# A nanobody against a Spirosoma DUF306 protein, mutation by mutation

The starting design was a nanobody that sat across several strands and a glycine-rich loop of its target, a DUF306 domain-containing protein from Spirosoma. All structures and binding effects here came from computation, not experiment.

Target sequence: MKTGIIAILAMMLCFGCEQAQDSPSTITDPQQLLGDWRLINPASSFKTTLSVGIDQPSGGTVSGIYSLKFTGDAAVNTYITTALLVNSATGSIDVSAITTTKVAGSPDAMLFEQSYYTKLKAATRYELTSPNTLRLYSGSSTSDRLIFEKLN

Starting nanobody: QVQLVESGGGPVEAGGSLRLSCAASGRTLENYNVAWFRQAPGKEREFLSVLFARFTTASIADSVKGRFTMSRDPAKITVYLQMNGLKPEDTAVYYCAAAPRGELGSYYYTEEGYDWGQGTQVTVSS

Here is the predicted structure of the unmutated complex.
């Protein structure tokens, strides 16, 4: 009897629905933040990078908080700070005061760098819009966001 | 430095509830990380919870998760610690602590970097 073939075709259509339901939870996985990123917004000729690593402070008492180390090159200086991932489900972060080198550069490069530090320090939320695109927001304005592309 | 005033402590029966309040003299706590600690007699100060500046959901220590919650009023003048299901081992002096945003880093659970209130006594009878 050939009637069973039609039933098999109907079951194949359900696979697409299962695939579509998994995307949002995997994008917020904090391990996908780890690695090296290049700033693409705001756009400039200045090299600006973000390297995300694990910071492992002893004595943490709250499960679900992850301590990350942020390092990189701004336009003129290098920098380091700690970022606490306060809630990975919402992408909530808290960025500490930034320690930098103190090298002088051109006025335009130093202005761009200070703007970058201001936005990085103000970030309260991250978003992985793809495995290769990271966005950091201060919570009020899209014009204050930082957009990074993963380095290969 | 910020000056903090705690209130709402006192005696309570086991199984009961208590709500502690913390406010800064003459200012809001909007741009402050605010934490609650407690210290039982002869013990080290114990971290309980922190509400990071600009966040609405507090982070609660695993030891009191499910019983204690922390919040900030909408005007961000007062921070609260709600304590439910109180036990005799919760007897302690409870401290509010505050630090400007960005100054704690990974050390949110330690005493370093905070300005402290005088504390309020909570006594849970069996």
């Amino acid at each position: 009897m050939k009637t069973g073939i039609i039933a098999i075709l109907a079951m194949m259509l359900c696979f697409g629905c299962e695939q579509a339901q998994d995307s949002p939870s995997t994008i917020t996985d904090p391990q996908q933040l780890l690695g090296d990123w290049r700033l693409i917004n705001p756009a400039s000729s200045f090299k600006t990078t973000l390297s995300v690593g694990i910071d492992q402070p002893s004595g943490g008492t709250v499960s679900g908080i992850y301590s990350l180390k942020f390092t990189g090159d701004a336009a003129v200086n290098t920098y380091i700070t700690t970022a606490l991932l306060v809630n990975s489900a919402t992408g909530s972060i808290d960025v500490s005061a930034i320690t930098t080198t103190k090298v002088a550069g051109s006025p335009d490069a130093m202005l761009f760098e200070q703007s970058y530090y201001t936005k990085l320090k103000a970030a309260t939320r991250y978003e992985l819009t793809s495995p290769n695109t990271l966005r950091l927001y201060s919570g009020s304005s899209t014009s204050d966001r930082l957009i990074f592309e993963k380095l290969n | 430095q910020v000056q903090l005033v705690e209130s709402g402590g006192g005696p309570v029966e086991a199984g009961g509830s208590l709500r502690l309040s913390c406010a800064a003299s003459g200012r809001t706590l909007e741009n402050y990380n605010v934490a609650w600690f407690r210290q039982a007699p002869g013990k080290e100060r114990e971290f309980l919870s922190v509400l990071f500046a600009r966040f609405t959901t507090a982070s609660i220590a695993d030891s009191v998760k499910g019983r204690f919650t922390m919040s900030r009023d909408p005007a961000k003048i007062t921070v609260y610690l709600q304590m439910n299901g109180l036990k005799p081992e919760d007897t302690a002096v409870y401290y509010c602590a505050a630090a400007p945003r960005g100054e704690l880093g990974s050390y949110y659970y330690t005493e370093e970097g905070y300005d402290w209130g005088q504390g309020t006594q909570v006594t849970v009878s069996s």

Numbering runs sequentially along each chain, not by an antibody scheme. In the binder's CDR2, F52 and F55 covered the strands around target L84 and V86. CDR3 stretched from target D94 and A97 to the loop around target G60, whose far end met the binder's framework residues F47 and D62.

Each variant was made from the best design so far, called the template, and compared with it. All mutations were in the binder.

## CDR2 and the target's strands

The first variant combined F55Y and S59N. F55 had rested on target V86, S92, I93 and T124, while S59 only grazed target V62, I65 and V86. In predicted binding, the advantage went to the template by a wide margin. No reliable pose emerged. Both mutations put extra polar bulk near hydrophobic side chains, a possible cause, but their effects could not be separated.

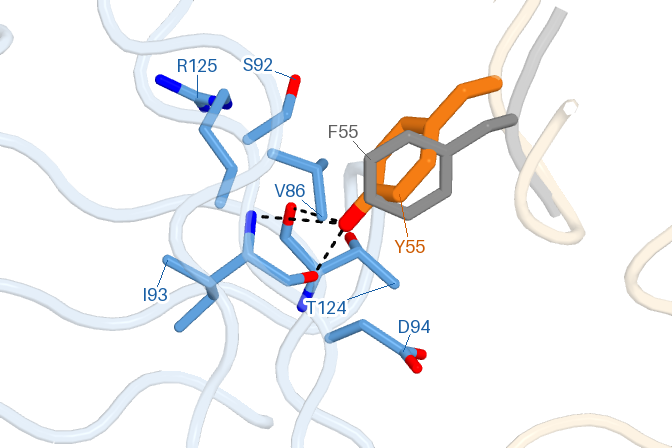
F55Y beside target V86, S92, I93 and T124, with the old side chain gray, the new one orange and target residues blue. Here and below, any dashes link polar atoms that lie close in one sampled model; the description keeps to bonds found in a majority of the models.

Next came R54G with Y114F. R54 had leaned on target T124, and Y114 had no steady contact. Once mutated, the binder was expected to grip far more loosely than the template. It could not be placed with confidence, and the sparse original contacts did not explain why.

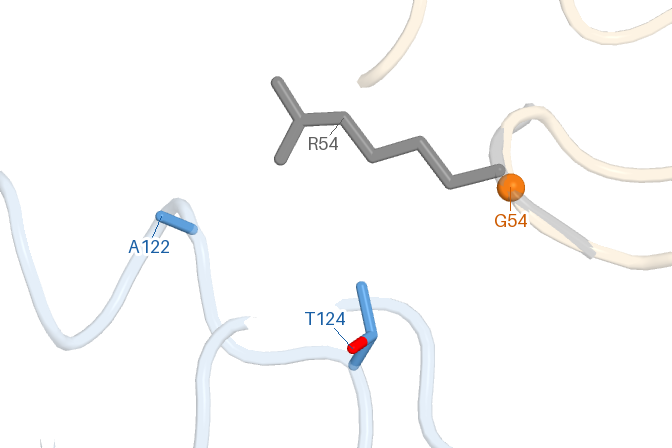
R54G laid onto the template's pose, near target A122 and T124.

F55L and R101K changed the ring lying on target V86 and the arginine that formed a salt bridge with target D94 and hydrogen bonds to the backbone of K121 and A123. The predicted effect was much stronger binding, and this variant became the template. L55 still touched target V86 and T124, while K101 kept the salt bridge and lay against target A122. Both swaps preserved the chemistry in a smaller side chain, which may have fitted better, though this variant alone could not divide the credit.

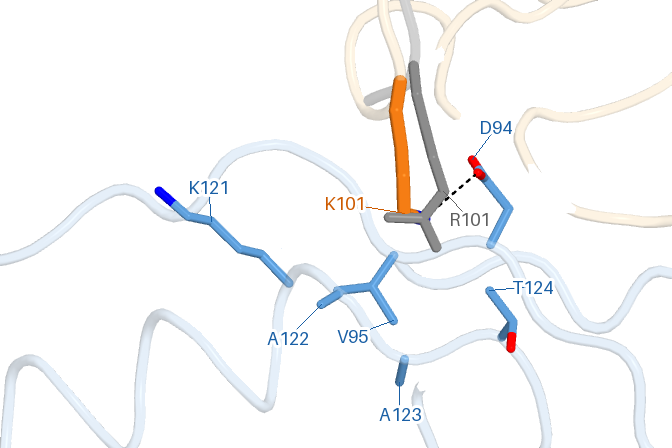
R101K among target D94, K121, A122 and A123.

## CDR3 and the glycine-rich loop

S106W replaced a serine that had hydrogen-bonded to target S67. With it, predicted binding improved, and the mutation was carried forward. The tryptophan spread over target P57, G59, G60, I65, S67 and L84 and hydrogen-bonded to the backbone of S58. Binder Y108 also gained bonds to the backbone of target T61 and V62. Glycine-rich loops leave their backbone exposed, which probably suited a broad, flat ring carrying its own hydrogen-bond donor.

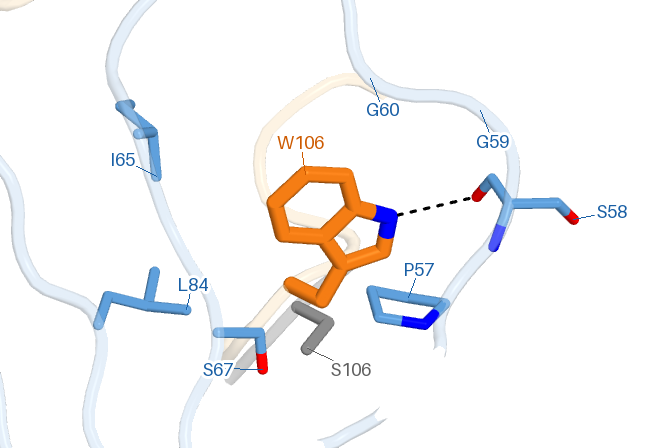
S106W with target P57 to G60, I65, S67 and L84.

N33Q, R54G and Y109H came together. N33 and R54 had only brushed target D94 and T124, respectively, whereas Y109 lay along target G59 to T61 and bonded to the G60 backbone. Against the template, the predicted advantage went to the variant, so all three were kept.

H109 bonded to the backbone of target G59 and touched T61, Q33 made no steady contact, and G54 hardly reached target T124. Binder Y108 lost its backbone bonds, so the contacts did not readily explain the gain. R54G was evidently acceptable here, despite its earlier showing alongside Y114F.

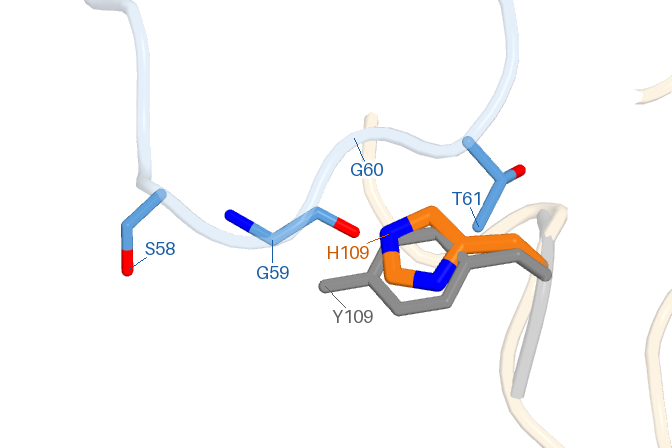
Y109H alongside target S58, G59, G60 and T61.

Another variant carried K101H, W106T and Y108A. K101 had paired with target D94, W106 had covered the loop, and Y108 had rested on target V62 and I65. After these changes, the modelled grip was far looser than the template's, with no dependable pose. Histidine is mostly uncharged at neutral pH and the other replacements were much smaller, so both charge pairing and buried surface probably suffered.

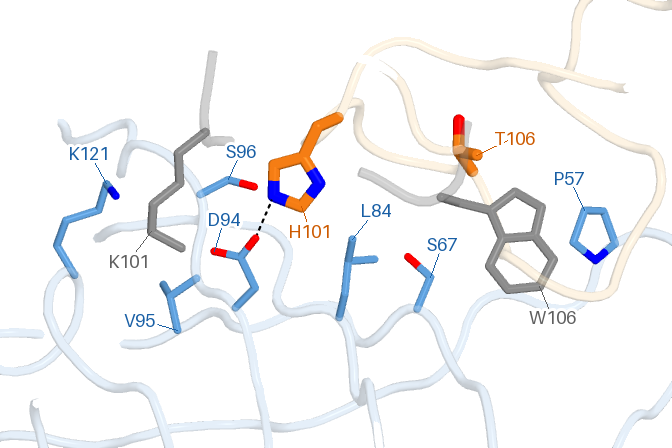
W106T and K101H with target P57, S67, L84, D94 and K121.

H109Y restored tyrosine where histidine had contacted target G59 and T61. The computed effect was neither stronger nor weaker binding, so H109 stayed. The tyrosine bonded to the target's G60 backbone again, and binder Y108 regained its backbone bonds. Extra hydrogen bonds need not pay, since they replace bonds to water. The tie also suggested that the earlier gain owed more to N33Q, R54G or both than to histidine.

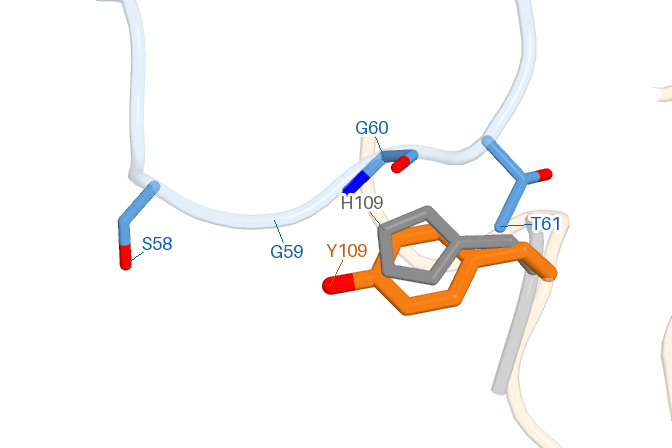
H109Y next to the target loop from S58 to T61.

G105K put a long, charged side chain on a glycine that had just skimmed target L84 and S96. With this single mutation, computed binding weakened sharply, and no convincing pose was found. There may have been no room for lysine, or CDR3 may have needed a backbone shape that glycine adopts more easily.

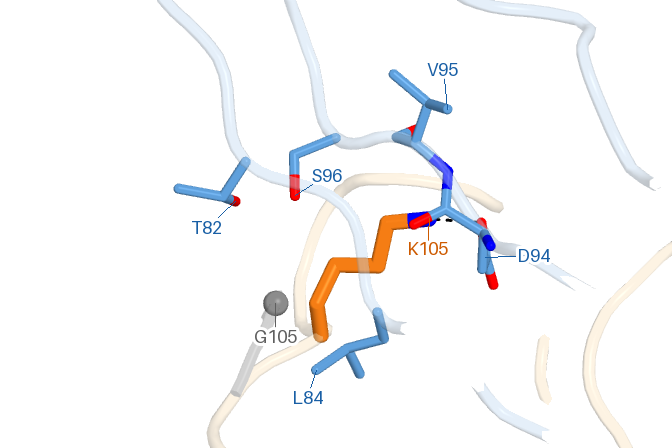
G105K near target T82, L84, D94 and S96.

## The hydrophobic patch and the backbone contact at target A97

S59L enlarged a CDR2 serine that sat against target V62. Between variant and template, the prediction favored the template. The leucine reached target I65 and V86, but binder F47 lost contact with target T61 and V62, and binder D62 lost its backbone bond to target T61. The added bulk seemed to gain hydrophobic contact at the price of pushing the loop off the framework.

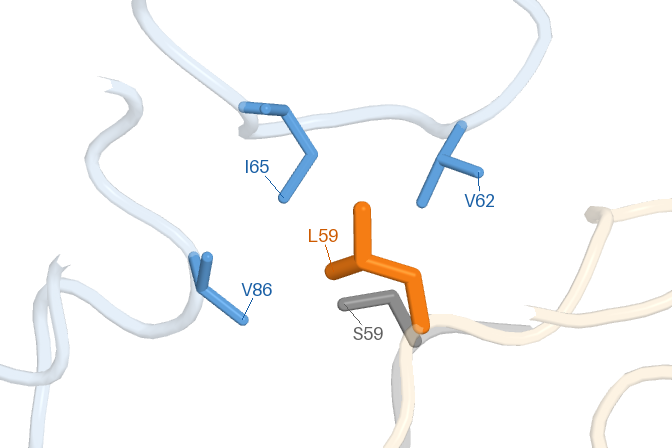
S59L among target V62, I65 and V86.

S59D, G102R and Y107S were tried together. S59 had touched target V62, G102 had made a backbone-to-backbone hydrogen bond with target A97, and Y107 had grazed target P57. So altered, the binder was expected to hold on far more loosely, and its placement was uncertain. A carboxylate beside hydrophobic residues or an arginine crowding the backbone contact could each have been responsible.

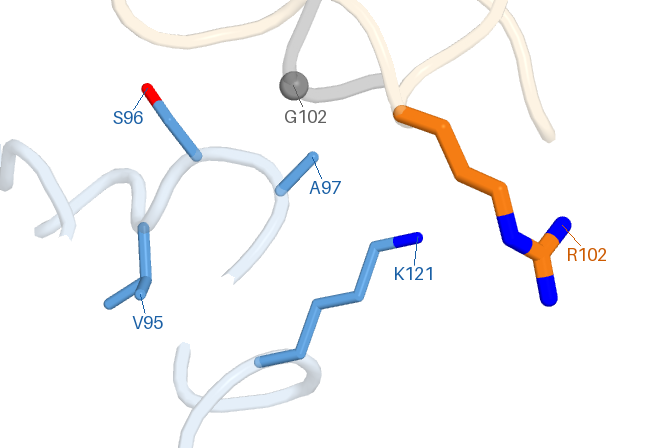
G102R overlaid on the template's pose, with target V95, S96, A97 and K121.

L55T, G102N and H109Q altered the leucine on target V86, S92 and T124, the glycine bonded to target A97, and the histidine on target G59 and T61. The predicted result was much weaker binding. Without a trustworthy pose, reduced hydrophobic cover at binder position 55 and crowding at 102 remained guesses.

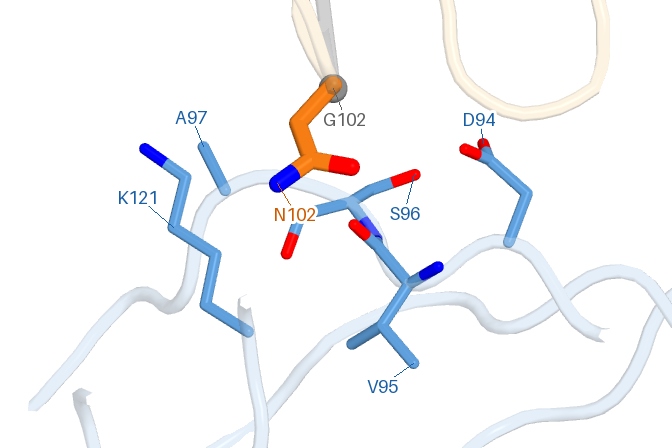
G102N laid onto the template's pose, beside target D94 to A97 and K121.

F52Y, G54Q and K101W followed. F52 had covered target L84, V86 and D94, G54 had scarcely met target T124, and K101 had supplied the salt bridge. With this set, predicted binding fell steeply and no clear pose remained. Tryptophan could not supply the lysine's charge, and the tyrosine hydroxyl may have been awkward to bury, but neither was tested alone.

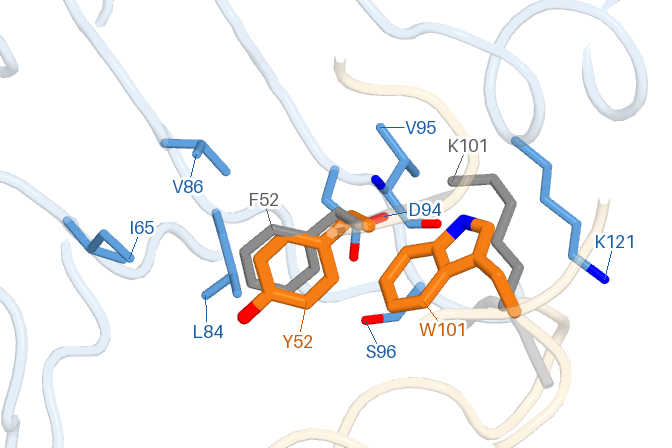
F52Y and K101W superimposed on the template's pose, with target L84, V86, D94 and K121.

F52N alone exchanged the ring over target L84, V86 and D94 for a small amide. The computed comparison went heavily to the template, and the variant had no reliable placement. Asparagine was probably too short and polar to cover those hydrophobic side chains, which pointed to F52 as an anchor.

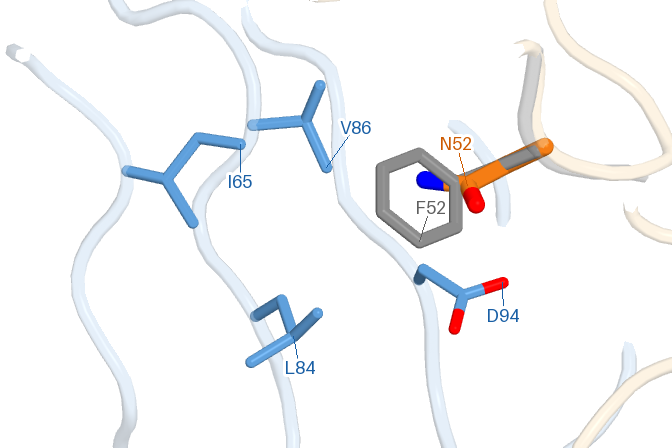
F52N set onto the template's pose, near target I65, L84, V86 and D94.

## Around target D94 and its flanking surfaces

K101I and Y108L put aliphatic side chains in place of the lysine paired with target D94 and the tyrosine on target V62 and I65. Once both were made, the predicted grip was far looser, with no settled pose. Isoleucine cannot form a salt bridge, a plausible cause, although losing the tyrosine ring may also have mattered.

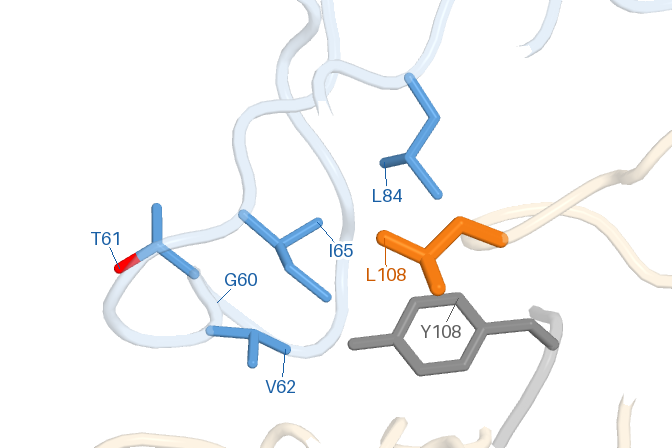
Y108L with target G60, T61, V62, I65 and L84.

G102S and G105V added side chains to the glycine bonded to target A97 and the one skimming target L84 and S96. The predicted effect was a large loss of binding. No pose could be trusted, but the result suggested that at least one site could not accept even a modest side chain.

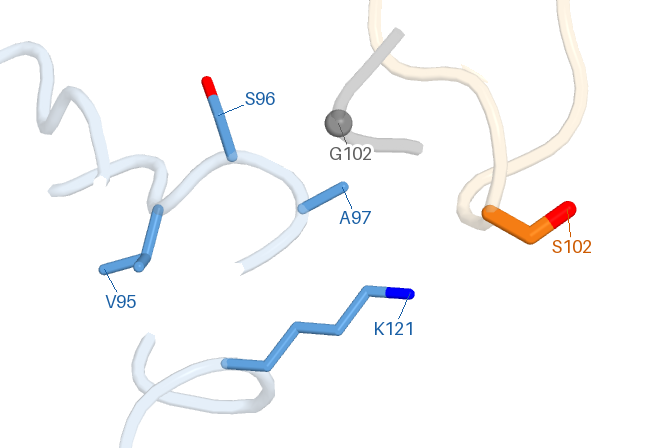
G102S overlaid on the template's pose, next to target V95, S96, A97 and K121.

L55F returned phenylalanine to the spot where leucine touched target V86, S92 and T124. With it, modelled binding weakened. The ring added target I93, but binder S59 lost target V62, and binder W106 lost target P57 and the bond to S58. The larger residue may have shifted the binder at the loop's expense. This reversal supported a role for F55L in the earlier gain.

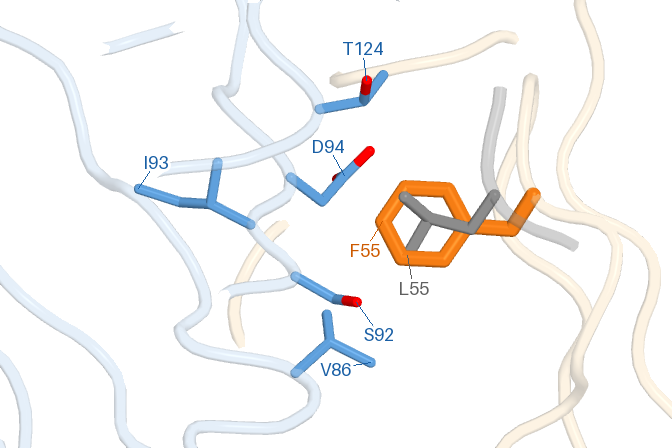
L55F against target V86, S92, I93 and T124.

G102Q changed only the glycine paired with the backbone of target A97. In predicted binding, the template came out far ahead. The glutamine kept that pairing, touched target S96 and bonded to the backbone of target V95 and K121, but binder K101 lost its salt bridge to target D94. Those backbone partners had been the lysine's in the template, so glutamine probably displaced it from a more valuable interaction.

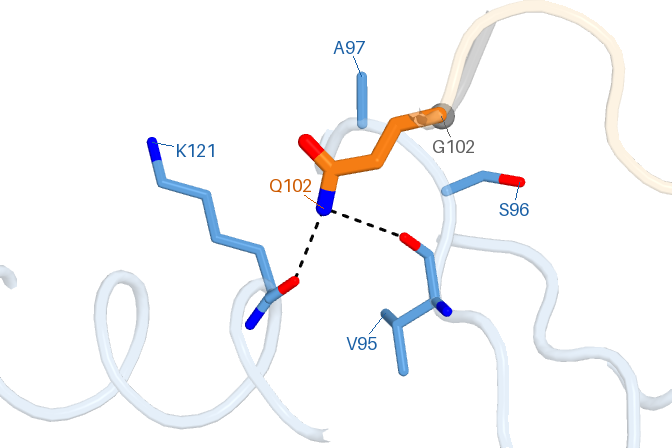
G102Q among target V95, S96, A97 and K121.

F52L, L55F and W106S changed both CDR2 residues on target V86 and the tryptophan spanning the loop. With all three in place, the binder was expected to grip far less tightly. L52 touched only target L84, F55 lay on target V86 and S92 to D94, and S106 bonded to target D55 and S67. The binder's F47 and D62 also lost loop contacts. Small polar contacts apparently could not replace broad aromatic cover, consistent with the single mutation at binder position 106, though all three changes may have contributed.

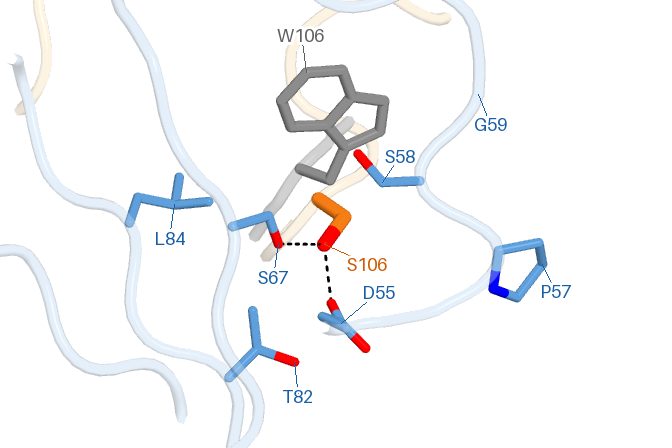
W106S with target D55, P57, S58, S67 and L84.

## The whole interface

The best design carried N33Q, R54G, F55L, R101K, S106W and Y109H. It was predicted to bind far better than the starting nanobody, and its interface was modelled with confidence.

Final sequence: QVQLVESGGGPVEAGGSLRLSCAASGRTLENYQVAWFRQAPGKEREFLSVLFAGLTTASIADSVKGRFTMSRDPAKITVYLQMNGLKPEDTAVYYCAAAPKGELGWYYHTEEGYDWGQGTQVTVSS

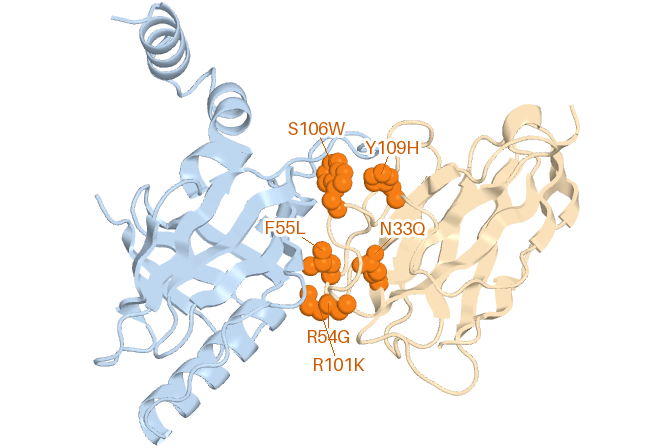
The final complex, with the target pale blue, the binder pale orange and side chains that differ from the start as orange spheres.

On the target's strands, the predictions favored hydrophobic cover of the right size: phenylalanine at binder position 52 over target L84 and V86, and leucine rather than phenylalanine at binder position 55. They also favored a positive residue at binder position 101, here lysine, paired with target D94, although that position was never mutated alone. Along the target's loop, they favored tryptophan at binder position 106 and accepted histidine or tyrosine at 109. Binder Y108 looked worth keeping, though it was only replaced in combinations.

The changes to avoid, by these predictions, were side chains at binder G102 or G105, a small polar residue at 52, and bulk at 59, where serine let the framework's F47 and D62 stay against the loop. New contacts tended not to help when they cost the salt bridge or the hold on that loop.